# Antibody substitutions against a Chloroflexota glutaredoxin domain

The target is a glutaredoxin domain-containing protein from Chloroflexota: MINETLEPIIMYKSTTCPHSWSVERWLKSKNINTTFINIDKEPGARAVVQSLNNGYASVPTLIFPDGTQLTEPSFRQLRHKLGIQSPTLSQRLKGLFGR

Our starting antibody Fv, with heavy (HC) and light (LC) chains each numbered sequentially: VH: EVKLVESGGGLVKPGGSLKLSCTASGINSVKLQMSWVRQIPEKRLEWVASIVADVWIRYPDSVKGRFTISRDNVRNILYLQMSSLRSEDTALYYCARGYYLHYWGQGTLVTVSS VL: DIVMTQAAFSNPVTLGTSASISCRSTKSVLSSSGQTYLYWYLQKPGQSPQLLIYQGSNRASGVPDRFSSSGSGTDFTLRISRVEAEDVGVYYCAQHLYSTFTFGGGTKLEIK

Every structure and outcome here is a computed prediction, and nothing has been measured at the bench.

## HC K31F/L32F

With HC K31F/L32F, the target is predicted to find the antibody an essentially unchanged partner. In CDR-H1, F31 keeps lysine's packing against target L52 and I63 but cannot make its hydrogen bond to Q69. F32 settles against target I63, P65 and G67, where leucine made only glancing contact. Gain and loss may cancel, and the starting design remains the parent.

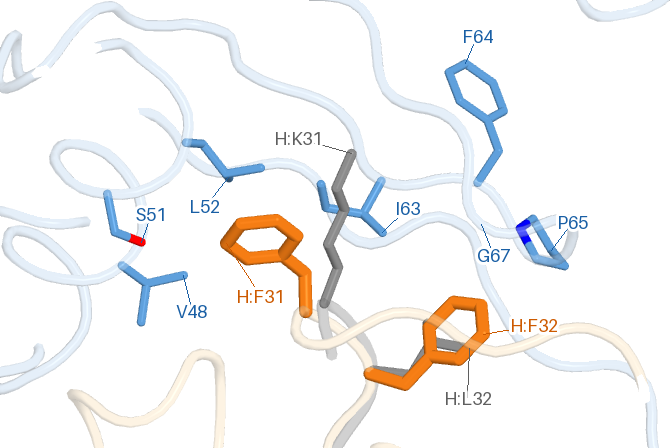
HC K31F/L32F near target L52, I63, P65 and G67, with old side chains gray, new ones orange and target residues blue. In every panel, a dashed line is a polar contact in that particular model; a bond that most other predictions lack is treated as absent in the text.

## HC S29N/Y103W and LC S33V

HC S29N/Y103W with LC S33V is predicted to bind less well than the parent. HC N29 gains packing on target G67, and HC W103 on L6 and E7. But LC S33, in CDR-L1, hydrogen-bonds to target K13 and K28, and valine only grazes them. Those polar links may outweigh the added packing. We keep the parent.

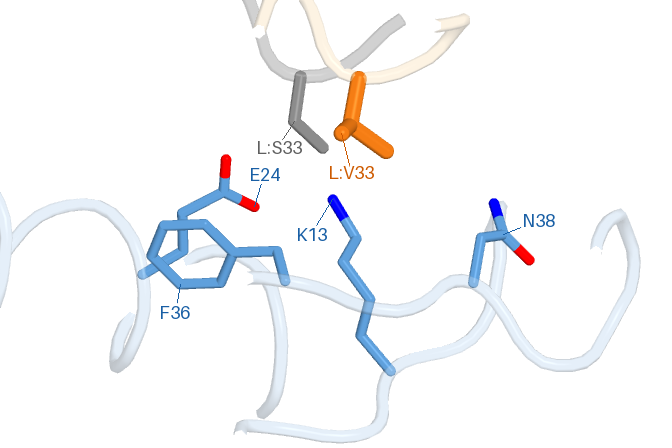
LC S33V beside target K13, E24, F36 and N38.

## HC S29T and LC V29L

If we make HC S29T and LC V29L, predicted binding improves. Neither new side chain holds a steady target contact, so any effect is presumably indirect. Elsewhere, HC R97 gains a salt bridge to target E7 and a hydrogen bond to the P65 backbone, while some other backbone bonds disappear. This variant becomes the parent.

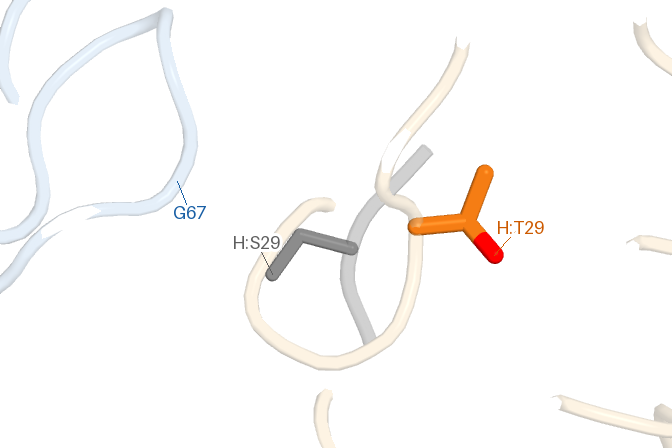
HC S29T near target G67.

## HC K31L/Y103R and LC Y37V

Once HC K31L/Y103R and LC Y37V are in, the modelled grip loosens. HC L31 retains target I63 but loses L52 and the Q69 bond. HC R103 gives up tyrosine's packing on target E7, and LC V37 loses the bond to the F36 backbone. Each substitution removes something, so we cannot blame just one. The parent stays.

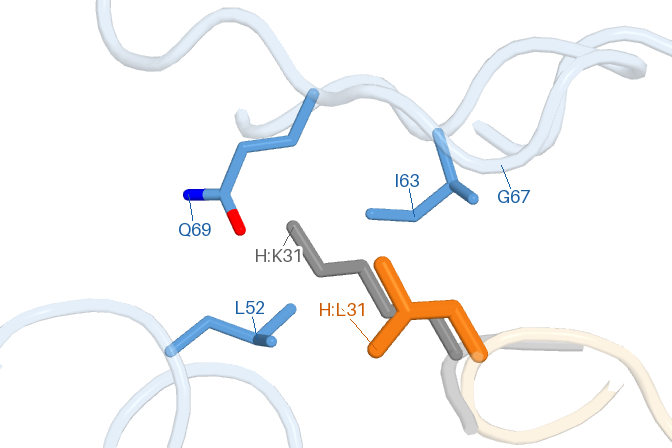
HC K31L among target L52, I63, G67 and Q69.

## HC L32Y/W56Y

Introducing HC L32Y/W56Y sharply lowers predicted affinity. Y32 actually adds packing around target I63 and a bond to the F64 backbone. In CDR-H2, however, W56 spans target I37 on a strand and G44, A45 and V48 on a helix. The smaller tyrosine bonds to the P43 backbone but lets go of I37, E42 and A45, which may be the cost. We discard both.

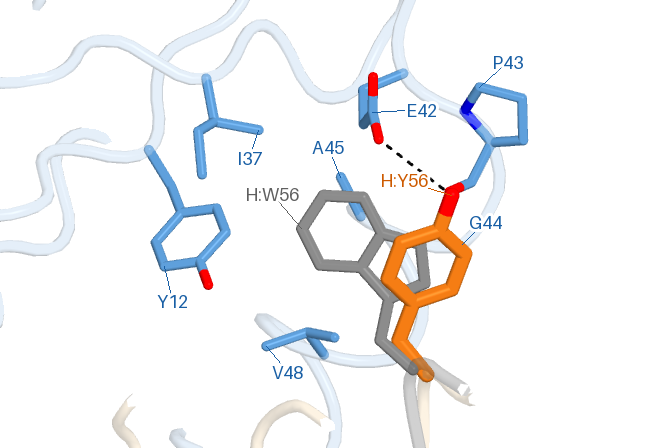
HC W56Y against target I37, P43, G44, A45 and V48.

## HC Y100W/Y103K and LC S33Y

HC Y100W/Y103K with LC S33Y is expected to make an inferior binder. In CDR-H3, W100 still covers target P8 but lacks the hydrogen bonds tyrosine makes to N33 and T35, and K103 leaves E7. LC Y33 swaps target K13 and K28 for N38 and K41. Larger rings seem a poor exchange for the original polar contacts, and the parent stands.

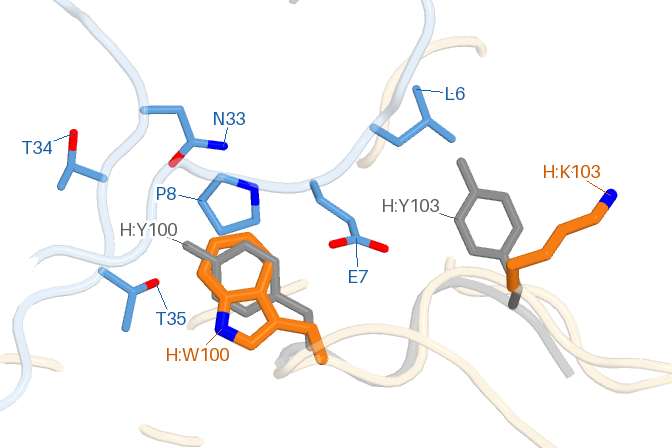
HC Y100W/Y103K near target E7, P8, N33 and T35.

## HC W56Y/H102L

With HC W56Y/H102L, the target is predicted to find a much looser partner. Y56 again loses target I37 and A45. L102 packs on target L6 and E7 as histidine does, without the bond to the L6 backbone. The recurring change at HC 56 is our likelier suspect, and neither substitution is kept.

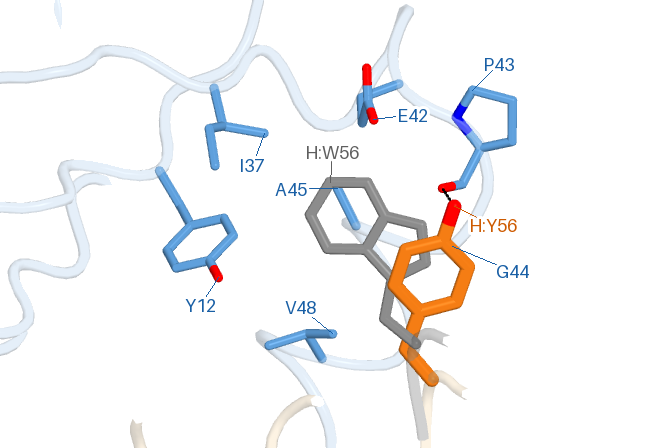
HC W56Y beside target I37, E42, A45 and V48.

## HC Y99F/H102L and LC Y98D

HC Y99F/H102L with LC Y98D is predicted to outperform the parent. HC F99 keeps tyrosine's packing on target I10, T35 and I37, so this largely nonpolar strand surface appears not to need the hydroxyl. HC L102 stays on target L6 and E7, and LC 98 only brushes E42 either way. The contacts don't explain the gain, but all three carry forward.

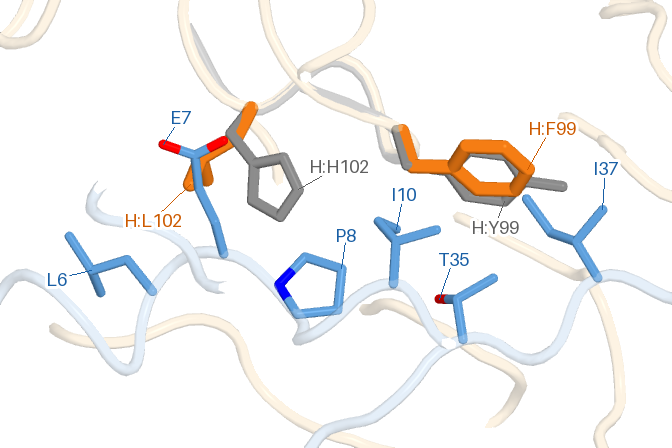
HC Y99F/H102L against target L6, E7, I10, T35 and I37.

## HC D54S/W56Y/L102Y

If we make HC D54S/W56Y/L102Y, predicted binding is badly compromised. Position 54 has no stable target contact before or after, and Y102 packs much as leucine does. Y56 again withdraws from target I37 and A45, while neighbouring HC A53 and V55 lose helix contacts. That suggests a wider disturbance of CDR-H2. The parent stays.

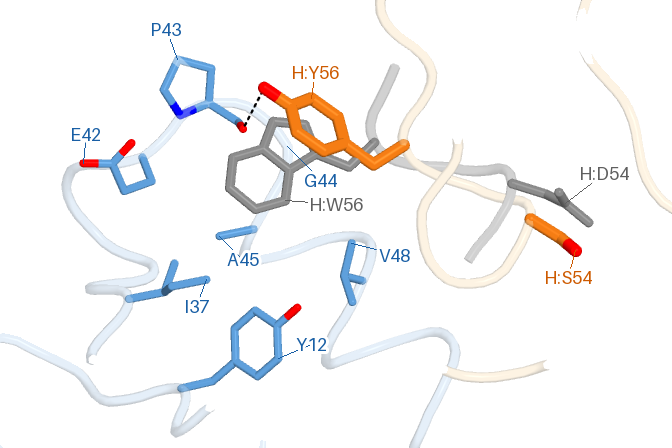
HC D54S/W56Y near target I37, G44, A45 and V48.

## HC K31Y/V55Q and LC Q35L

Once HC K31Y/V55Q and LC Q35L are made, the predicted grip is far weaker. The complex cannot be placed reliably, so we can read only the parent's contacts. There, HC K31 bonds to target Q69, HC V55 rests on helix residues A47, V48 and S51, and LC Q35 bonds to the T34 backbone. Disrupting any could matter, and we keep the parent.

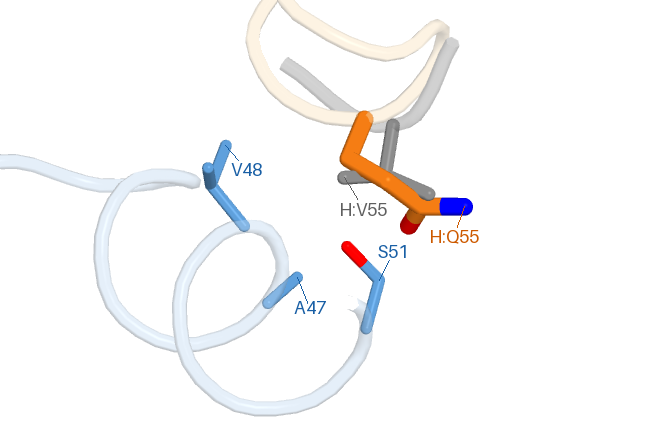
HC V55Q with target A47, V48 and S51.

## HC L102N and LC S33K

Introducing HC L102N and LC S33K greatly reduces computed affinity. HC N102 keeps target E7 but loses L6. At LC 33, serine's hydrogen bonds give way to a positive charge close to target K13. Repulsion between the lysines is a plausible contributor, and we drop the pair.

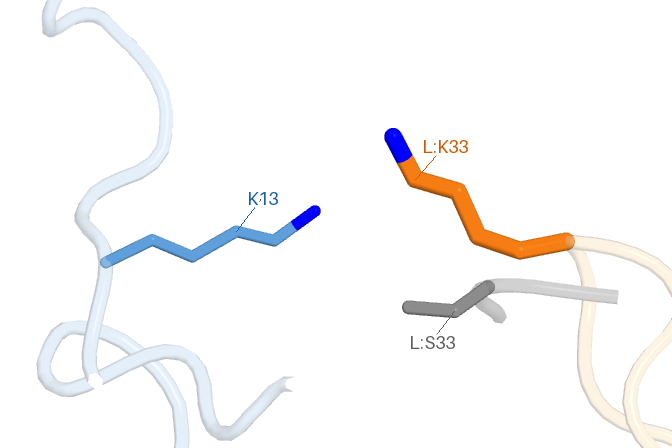
LC S33K beside target K13, with the old binder laid onto the new pose.

## HC K31L/W56Y and LC S61W

HC K31L/W56Y with LC S61W is expected to be far inferior to the parent. HC L31 packs along target I63 and G67 to Q69, but loses L52 and the hydrogen bond. LC W61 moves from target L6 to I2 and T5. These new contacts apparently cannot compensate, with HC Y56 again missing target I37 and A45. Nothing carries forward.

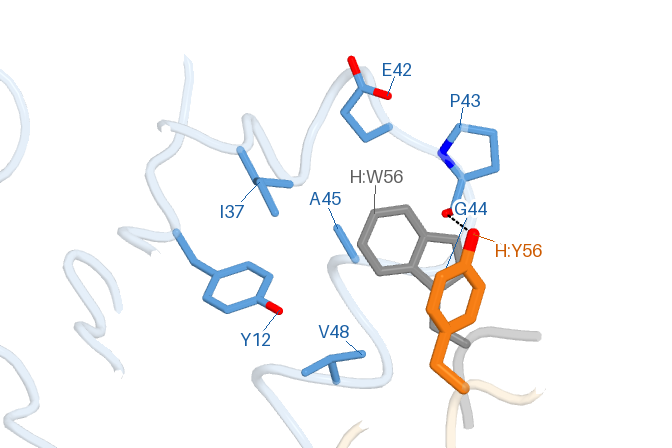
HC W56Y facing target I37, P43, A45 and V48.

## HC F99V/Y100G

With HC F99V/Y100G, the target is predicted to find a looser partner. Valine reaches target I10 but no longer T35 or I37, and glycine abandons P8 and the N33 bond. CDR-H3 seems to need the reach of its rings to cover this surface, so the parent stands.

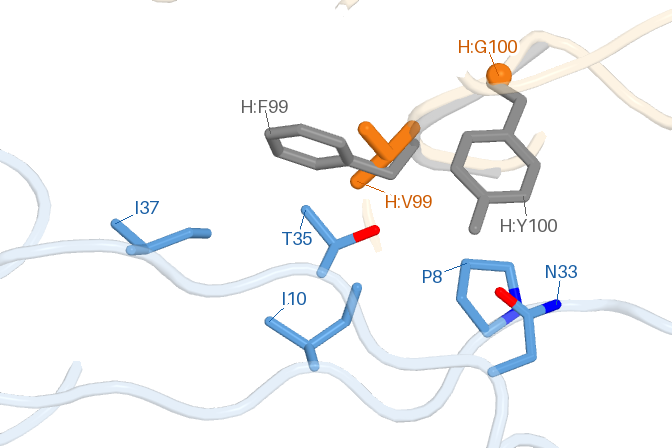
HC F99V/Y100G near target P8, I10, N33, T35 and I37.

## HC V55L and LC S33D/Q35M

HC V55L with LC S33D/Q35M is predicted to fall below the parent. HC L55 keeps target A47 and V48 but loses S51. LC D33 might seem a natural match for target K13, yet it loses serine's bond there and forms no salt bridge. LC M35 gives up the bond to the target T34 backbone. We keep the parent.

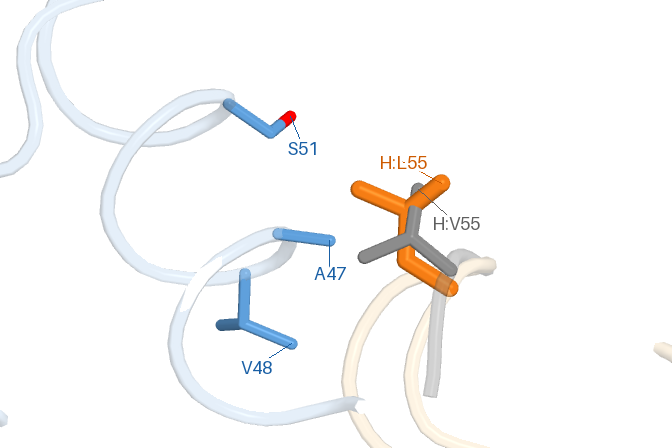
HC V55L against target A47, V48 and S51.

## HC V55P and LC S32K

If we make HC V55P and LC S32K, predicted binding suffers severely. No trustworthy arrangement emerges, so any reason is conjecture. Proline may distort the loop where HC V55 meets the target helix, and lysine replaces a serine that hydrogen-bonds to target K41, risking repulsion. Neither is kept.

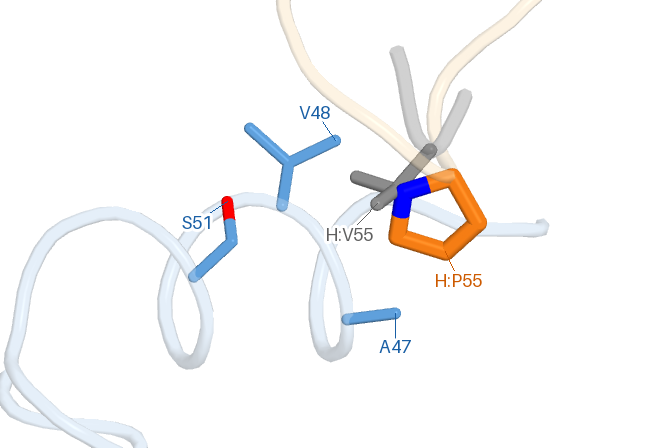
HC V55P with target A47, V48 and S51.

## HC L32Y/Q33Y/A53L

Once HC L32Y/Q33Y/A53L is made, the modelled grip tightens. Where leucine only grazes the target, Y32 packs on E7, I10, I63 and P65 and bonds to the P8 backbone. Y33 newly reaches target I10, and L53 extends alanine's contact from V48 to L52. The backbone of HC 100 to 102 also gains bonds to target E7. Fuller coverage of the hydrophobic patch plausibly helps, though we cannot divide the credit. This is our new parent.

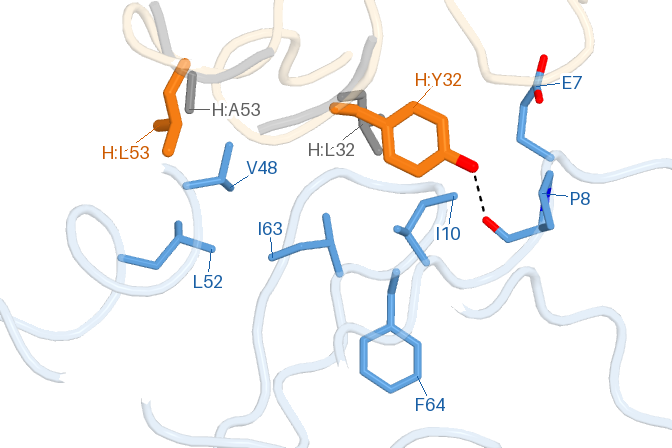
HC L32Y/A53L among target E7, P8, I10, V48, L52 and I63.

## HC W56Y and LC L30Q/T100Q

Introducing HC W56Y and LC L30Q/T100Q lowers predicted affinity. Neither LC position has a steady target contact, before or after. HC Y56 still loses target I37 and A45, but now hydrogen-bonds to E42, while HC R58 picks up the P43 backbone. These bonds may soften the loss. The parent stays.

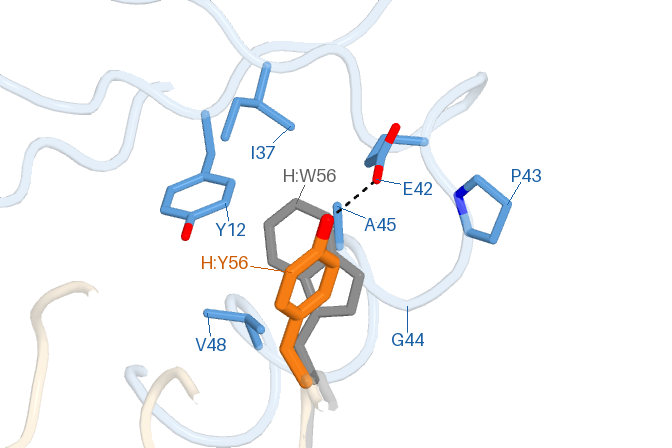
HC W56Y near target I37, E42, P43 and V48.

## HC W56Y and LC Y37N/F101W

HC W56Y with LC Y37N/F101W is expected to be on par with the parent. LC 37 loses only a faint contact with target T35, and LC 101 stays clear of the target. HC Y56 and R58 again bond to target E42 and P43. Tyrosine can therefore be tolerated in some settings, although the contacts don't explain the difference from the previous variant. We keep the parent.

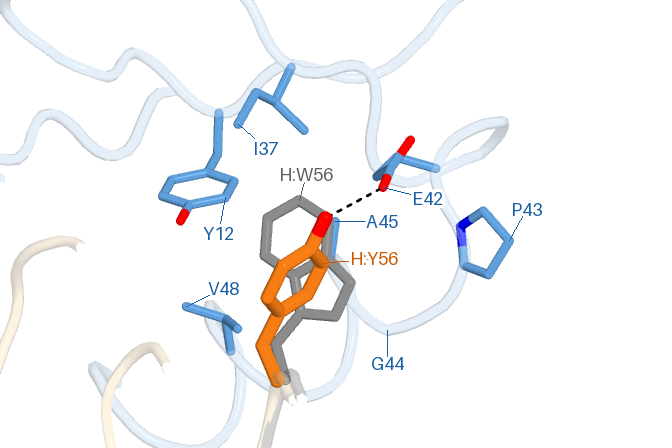
HC W56Y beside target E42, P43, G44 and V48.

## The final design and what the target favors

The best design carries HC S29T/L32Y/Q33Y/A53L/Y99F/H102L and LC V29L/Y98D. It has a confidently modelled interface and is predicted to bind far better than the start.

Its sequence: VH: EVKLVESGGGLVKPGGSLKLSCTASGINTVKYYMSWVRQIPEKRLEWVASIVLDVWIRYPDSVKGRFTISRDNVRNILYLQMSSLRSEDTALYYCARGFYLLYWGQGTLVTVSS VL: DIVMTQAAFSNPVTLGTSASISCRSTKSLLSSSGQTYLYWYLQKPGQSPQLLIYQGSNRASGVPDRFSSSGSGTDFTLRISRVEAEDVGVYYCAQHLDSTFTFGGGTKLEIK

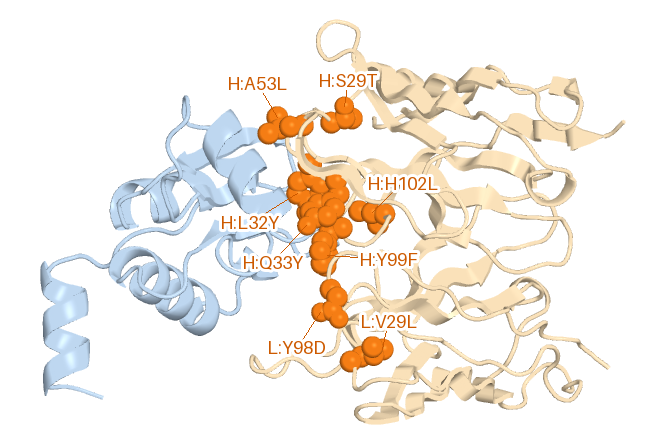
The final complex, with the target pale blue, the binder pale orange and side chains that differ from the start as orange spheres.

The predictions favor a heavy chain that covers the target's hydrophobic strand and helix surface. That means aromatics at HC 32, 33 and 99 around target I10, with Y32 also reaching I63, and aliphatic side chains at HC 52, 53 and 55 against V48. Tryptophan is the safer choice at HC 56, bridging target I37 and the helix, since variants with tyrosine at best break even.

Around that core, they favor HC K31 bonding to target Q69, HC Y100 bonding to N33, and a CDR-H3 backbone that engages E7. Serine is preferred at LC 33, where every replacement comes in a poorer variant.

They argue against shrinking HC 99 and 100, replacing HC V55, or putting lysine on CDR-L1 near target K13 and K41. Because the substitutions always come in groups, each of these preferences remains an inference.